How does a binder hold a surface that mixes greasy side chains, positive charges and exposed backbone? Each calls for different chemistry: a nonpolar partner, a complementary charge, a well-aligned hydrogen bond. That is the problem posed by this site on a bacterial GIY-YIG nuclease family protein, and our binder is a nanobody.

Target sequence: MYYVYILQSKKNQSLYIGYTTDIEKRLTEHNSGKSQATRPFRPYELIYYEAFVNMKDAKSREEYLKSGWGRRTINKMLKNYFL

Starting nanobody: QVQLVESGGGLVQAGGSLRLSCAVSGRIFSNYVIGWFRQAPGKEREFVAGISWSTGYTYVADSAKGRFTISRDNAKNSVYLQMDSLKPEDTALYYCAALNNLIDDDGYPDFEPDYWGQGTQVTVSS

This is the structural model for those sequences.
């Protein structure tokens, strides 16, 4: 399975969107400081993920969710969480 | 629905100070930053400073560091931009904005503005 996931920083509440084959391992890597992008704003919580059988579909979804329209989709999907 | 109302703009001499206010009403999502942008004539709108709505974490553009301070008043649901040591190049229309905050793969904030105020003019004379 190929996963697209959303993290939220507890430090500044920013979102990070990523792709992985192992969510728990990847979250541990982020929170242990192994990723430059996420290191300054640790710790992170996993707030959403989607699973795909095809890697290209997962990567296309990741790119969409990072776009302006994709962020509006995230707001709709997680509106109760963000309130 | 989010509404943003700016105030505090005006005419000031170089070296002077102004405090801009942004009154925020409506529901703001936890991942949002309330920030200030400015647009000088003939230039693109540029980020100046922002503050995380839920945590108070701040962002300040290099051009404003050491001169501008952003803060939040929880009791008044307001965000303030204190502008000190003003220069003529700070002359611009200043906008308050509500920004969707995503961290990109290089670790930089990638703000997506969802709501804008109407703007307040700041004019710095020589």
């Amino acid at each position: 399975m190929y996963y697209v996931y959303i993290l939220q920083s507890k430090k500044n509440q920013s979102l990070y969107i990523g792709y992985t084959t192992d969510i728990e391992k990847r979250l541990t890597e982020h929170n242990s400081g192994k990723s430059q992008a996420t290191r300054p704003f640790r710790p992170y919580e996993l707030i959403y993920y989607e699973a795909f059988v095809n890697m290209k579909d997962a990567k296309s979804r990741e790119e969409y969710l990072k776009s302006g329209w994709g962020r509006r989709t995230i707001n709709k999907m997680l509106k109760n969480y963000f309130l | 629905q989010v509404q943003l109302v700016e105030s505090g703009g005006g005419l000031v001499q170089a070296g002077g100070s102004l405090r801009l206010s942004c009154a925020v009403s409506g529901r703001i999502f936890s991942n949002y930053v309330i920030g200030w942008f400015r647009q000088a004539p003939g230039k693109e709108r540029e980020f100046v400073a922002g503050i995380s709505w839920s945590t108070g974490y701040t962002y300040v553009a290099d051009s404003a560091k050491g001169r501008f301070t952003i803060s939040r008043d929880n009791a008044k649901n307001s965000v303030y931009l204190q502008m000190d040591s003003l220069k003529p190049e700070d002359t611009a229309l200043y906008y308050c904005a509500a920004l969707n905050n995503l961290i990109d793969d290089d670790g930089y904030p990638d703000f997506e503005p969802d709501y804008w105020g109407q703007g307040t003019q700041v004019t710095v004379s020589s």

All structures here are computed, and we infer the effects of substitutions from a score for the modelled interface, with nothing measured. Numbering runs sequentially along each chain, without an antibody scheme. Each candidate is made from, and compared with, the best design so far, which we call the template.

At the outset, the nanobody's CDR1 loop lies against the target's helix around Phe82, and CDR2 meets the target's loop at Asn12. CDR3 pairs with the backbone of target Leu15 and reaches across to Lys66 and Arg71.

## Positions 29 and 112

We begin with F29T and E112Q, which together are predicted to impair binding severely. In the template, binder Phe29 rests against target Asn75, Lys79, Phe82 and Leu83, while Glu112 lies along target Arg71. The candidate gives up a large ring and a negative charge, but it has no reliable pose, so we cannot say which contacts fail.

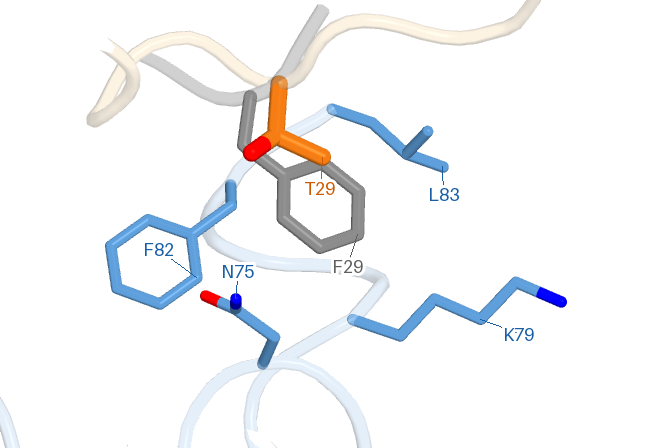
F29T beside target Asn75, Lys79, Phe82 and Leu83, with the old side chain gray, the new one orange and target residues blue. The close-ups each come from a single predicted structure, whose polar contacts are dashed; the text counts only contacts that most of the models share.

## Positions 101 and 104

With N101V and D104T, predicted binding is stronger. Val101, like the asparagine, touches target Ser14 and pairs its backbone with Leu15. Position 104 only grazes the target either way. Nearby, binder Asn100 gains hydrogen bonds to target Arg71, while CDR1 trades some contacts. We cannot yet divide the credit, and both substitutions enter the template.

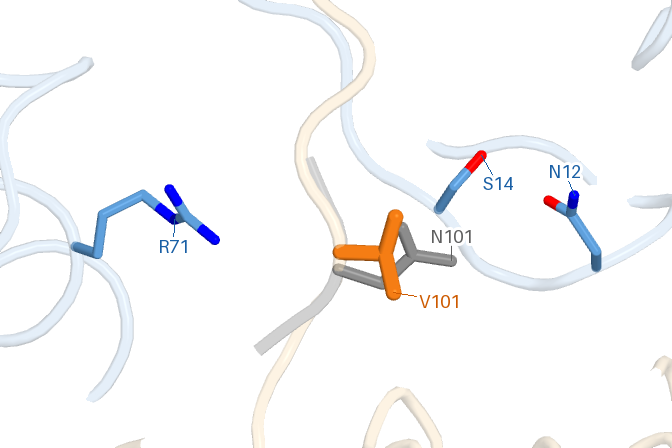
N101V with target Asn12, Ser14 and Arg71.

## Position 102

L102V is predicted to be tolerated, with little change. The shorter side chain no longer reaches target Tyr16 or Lys66 but keeps Leu15, Ile17 and Arg71, suggesting that this inner patch is enough. The template retains leucine.

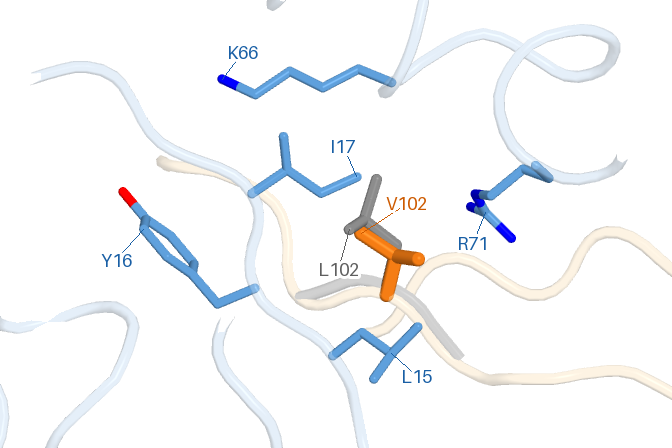
L102V among target Leu15, Tyr16, Ile17, Lys66 and Arg71.

## Position 101

The reversion V101N is far inferior by the score. Its own contacts look unchanged, although binder Asn100 loses its bonds to target Arg71. Since Thr104 is still present, this isolates valine's value. Perhaps its β-branched side chain, which favors extended backbone, steadies the pairing with target Leu15.

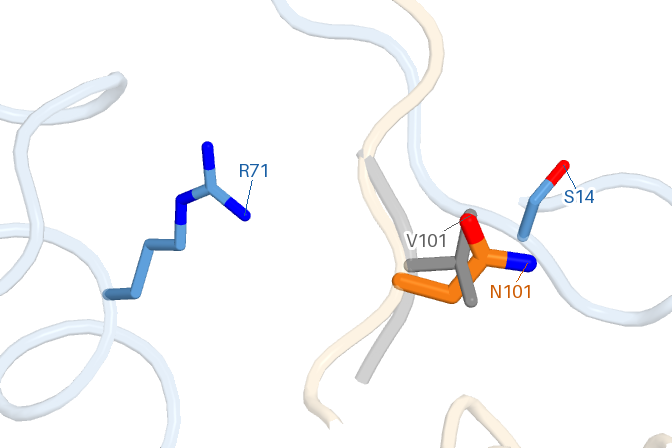
V101N near target Ser14 and Arg71.

## Position 105

D105I is predicted to be highly damaging. Aspartate forms a hydrogen bond to target Tyr16 and a salt bridge with Lys66, and isoleucine can make neither. The pose shifts, and CDR1 loses part of its hold on the helix. Those polar bonds apparently outweigh any repulsion from the target's nearby Glu62.

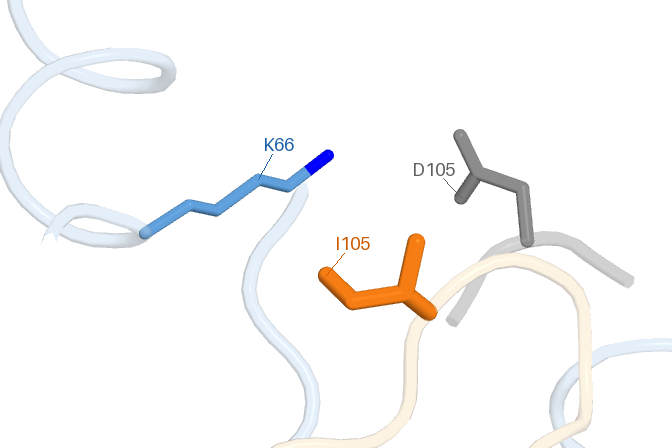
D105I near target Lys66, with the old binder laid onto the new pose.

## Positions 55 and 100

Together, T55V and N100T are predicted to improve binding. Val55 adds target Asn12 to the existing contact with Gln13. Thr100 gives up the hydrogen bonds to target Arg71, keeps one to Asn75 and settles against Leu15, plausibly because threonine offers both a hydroxyl and a methyl group. Either change may be responsible, and we carry both forward.

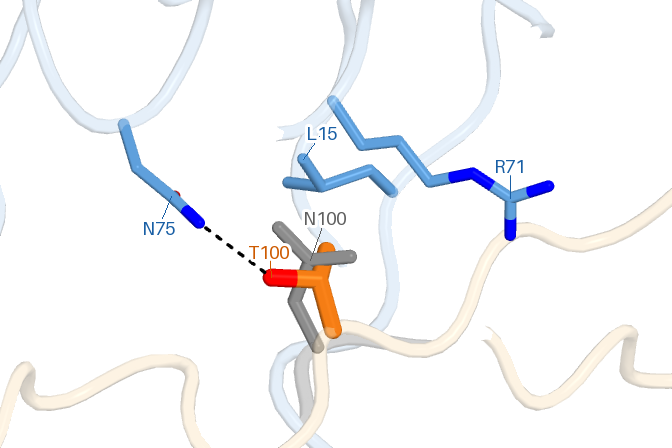
N100T with target Leu15, Arg71 and Asn75.

## Positions 100 and 103

Next come T100D and I103N, and predicted binding is much weaker. Asp100 exchanges contact with target Leu15 for a salt bridge to Arg71. Asn103, still against target Phe41, adds hydrogen bonds to Ser14 and Tyr44. But binder Asp105 loses its bridge to target Lys66, and burying polar groups means stripping off their water, a cost the new bonds may not repay.

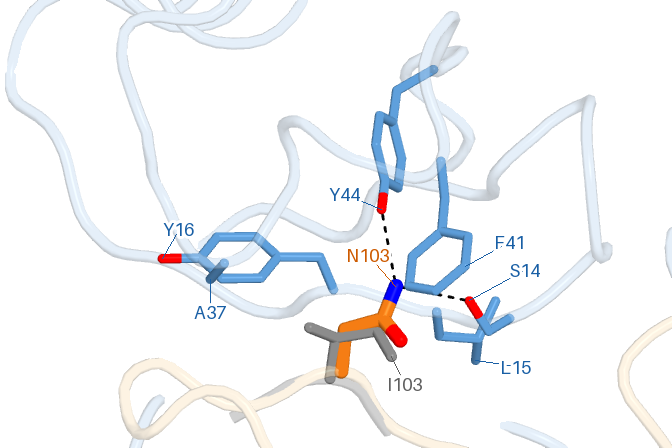
I103N with target Ser14, Leu15, Phe41 and Tyr44.

## Positions 52 and 55

The pair S52R and V55P is expected to hurt considerably. Where serine hardly touches, Arg52 hydrogen-bonds to target Ser14 and the backbone of Asn12. Pro55, however, loses most of valine's contact with Asn12 and Gln13. Arginine's bulk or proline's rigidity could be straining CDR2.

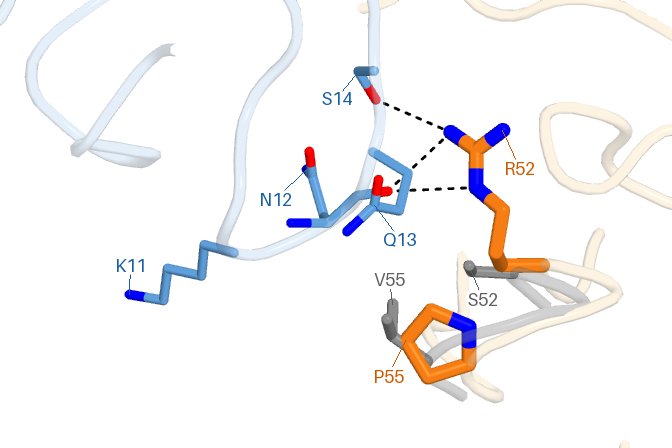
S52R and V55P beside target Lys11, Asn12, Gln13 and Ser14.

## Positions 55 and 101

Combining V55T with V101L gives a candidate much inferior by the score. Thr55 loses contact with target Asn12, while Leu101 keeps valine's contacts. These modest differences hardly explain the drop. Leucine lacks β-branching, which fits our idea about position 101, but two changes prevent a clean test.

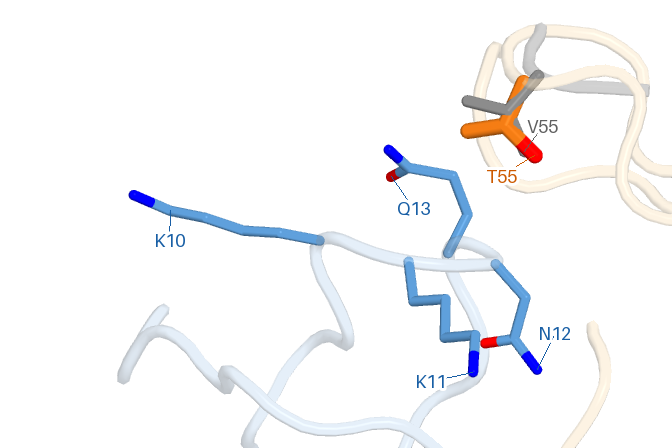
V55T beside target Lys11, Asn12 and Gln13.

## Positions 30 and 110

S30D with D110E leaves predicted binding about the same. Asp30 keeps the backbone pairing with target Phe82, and its side chain bonds to Gln8 instead. Glu110 preserves the salt bridge to target Arg71, so either acid seems to serve. Binder Thr100 loses its Leu15 and Asn75 contacts without a net penalty. The template stays.

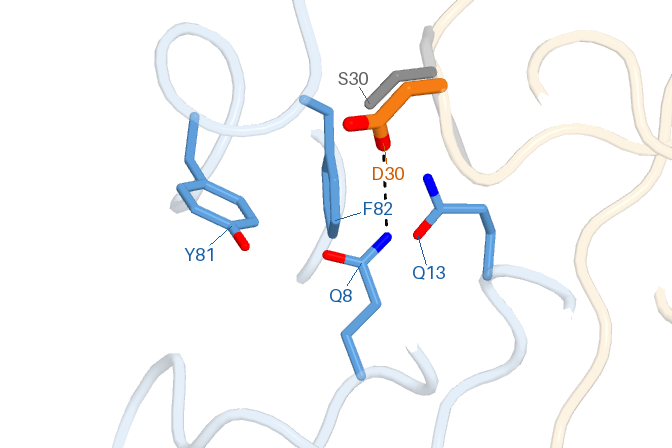
S30D near target Gln8, Gln13, Tyr81 and Phe82.

## Positions 29 and 103

F29M and I103V are jointly predicted to impair binding. Met29 keeps target Asn75 and Phe82 but misses Lys79 and Leu83. Val103 keeps target Phe41 and the backbone pairing but loses Ser14. Both remain hydrophobic, so reduced coverage at either site is a possible cause.

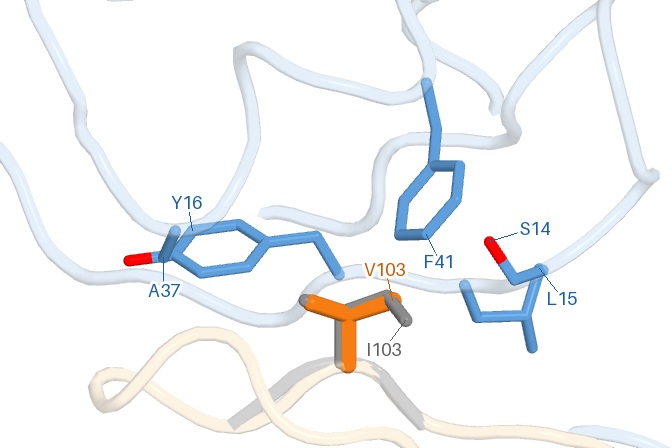
I103V with target Ser14, Leu15 and Phe41.

## Positions 30 and 107

For S30G with G107D, predicted binding is far weaker. Gly30 loses serine's side-chain bond to the backbone of target Phe82. Gly107 only brushes target Ala37 and Phe41, and aspartate finds no lasting partner. The bridge from binder Asp105 to target Lys66 also disappears, hinting at a disturbed CDR3.

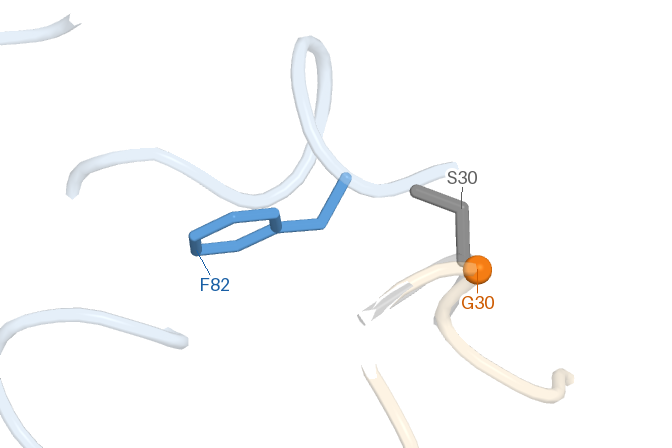
S30G beside target Phe82.

## Positions 29 and 101

F29S plus V101N is predicted to be very damaging. Ser29 scarcely reaches the target helix that phenylalanine covers. Asn101 adds a hydrogen bond to the backbone of target Asn12, but V101N is already costly alone, so we cannot tell how much serine contributes.

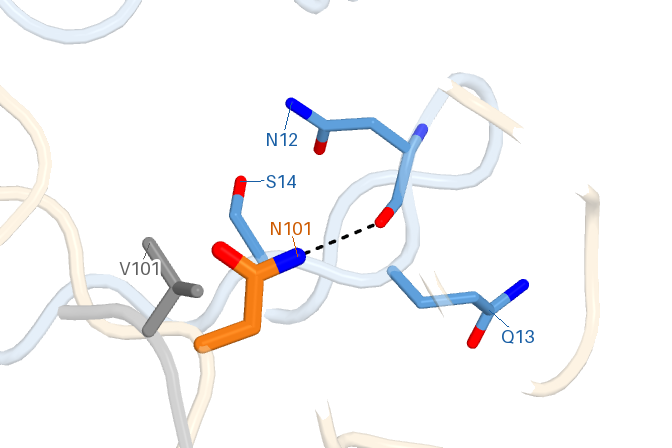
V101N with target Asn12, Gln13 and Ser14.

## Position 29

F29L is roughly equal to the template by the score. Leucine loses target Lys79 but still covers Asn75, Phe82 and Leu83. An aromatic ring thus seems optional if a bulky nonpolar group fills the patch. We keep Phe29.

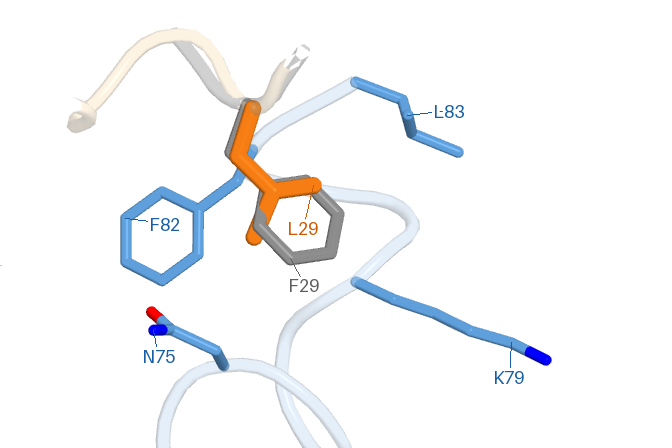
F29L against target Asn75, Lys79, Phe82 and Leu83.

## Positions 54 and 107

S54G and G107R together are expected to hurt badly. Position 54 only skims target Gln13 before and after, and Arg107 makes no stable contact. Again binder Asp105 loses target Lys66. Since this accompanies either charge at 107, the loop may need glycine's flexibility, though neither replacement is tested alone.

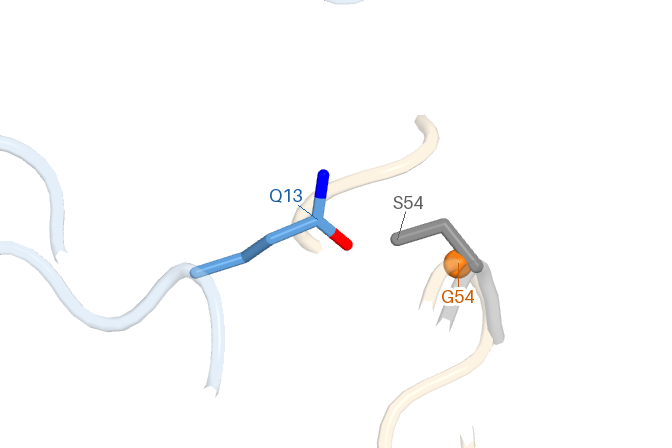
S54G near target Gln13.

## Position 114

D114E is expected to help. Glutamate keeps aspartate's hydrogen bond to target Asn75 and now also lies against Arg72. Its extra methylene probably supplies the reach to a positively charged neighbor, although no salt bridge appears. This candidate becomes the template.

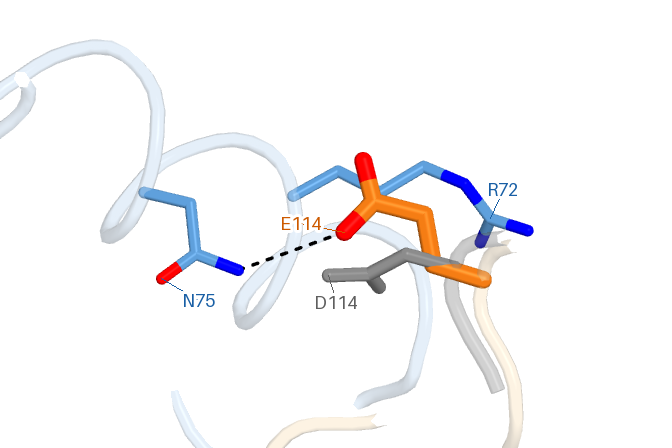
D114E with target Arg72 and Asn75.

## Position 100

T100Q is predicted to impair binding sharply. Glutamine still bonds to target Asn75 but leaves Leu15. Binder Glu112 also loses its salt bridge to target Arg71, and Glu114 its contact with Arg72. The longer side chain may be crowding these neighbors out of place.

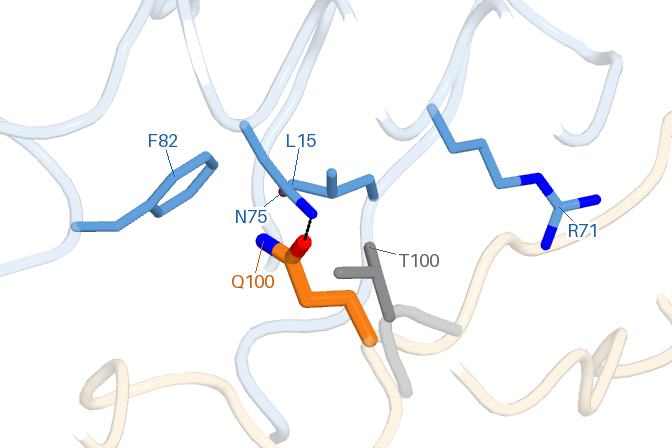
T100Q among target Leu15, Arg71, Asn75 and Phe82.

## The design and its target

The best design carries T55V, N100T, N101V, D104T and D114E. It is far superior to the start by the score, and its interface is predicted with confidence.

Final nanobody: QVQLVESGGGLVQAGGSLRLSCAVSGRIFSNYVIGWFRQAPGKEREFVAGISWSVGYTYVADSAKGRFTISRDNAKNSVYLQMDSLKPEDTALYYCAALTVLITDDGYPDFEPEYWGQGTQVTVSS

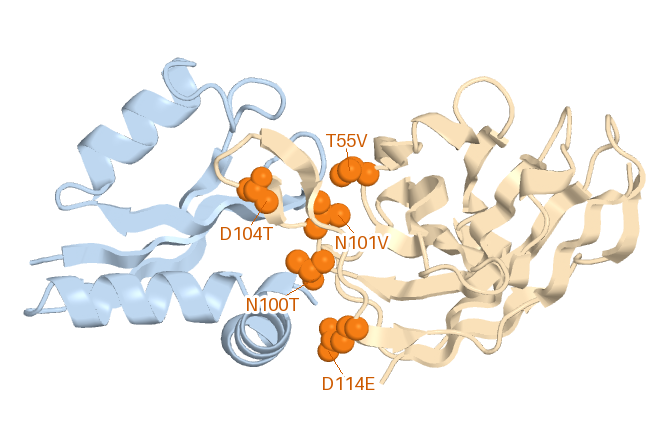
The whole final complex, with the target pale blue, the binder pale orange and the side chains that differ from the start as orange spheres.

So what does this target want? The predictions favor a compact, largely nonpolar center in CDR3: valine at 101 and isoleucine at 103 pairing with the backbone of target Leu15, leucine or valine at 102, and threonine at 100 between target Leu15 and Asn75. Around that center they favor acids, with Asp105 facing target Lys66 and Tyr16, positions 110 and 112 facing Arg71, and Glu114 reaching Arg72 and Asn75. They also favor phenylalanine or leucine at 29 over the target's Phe82 and Leu83 and, less certainly, valine at 55 against Asn12 and Gln13.

The clearest things to avoid are asparagine at 101, glutamine at 100 and a hydrophobic replacement for Asp105. Small polar residues at 29, asparagine at 103 and replacing Gly107 are suspect, though seen only in combinations. Several candidates gain hydrogen bonds and still fare much worse, so the predictions favor new polar contacts only where the existing fit survives.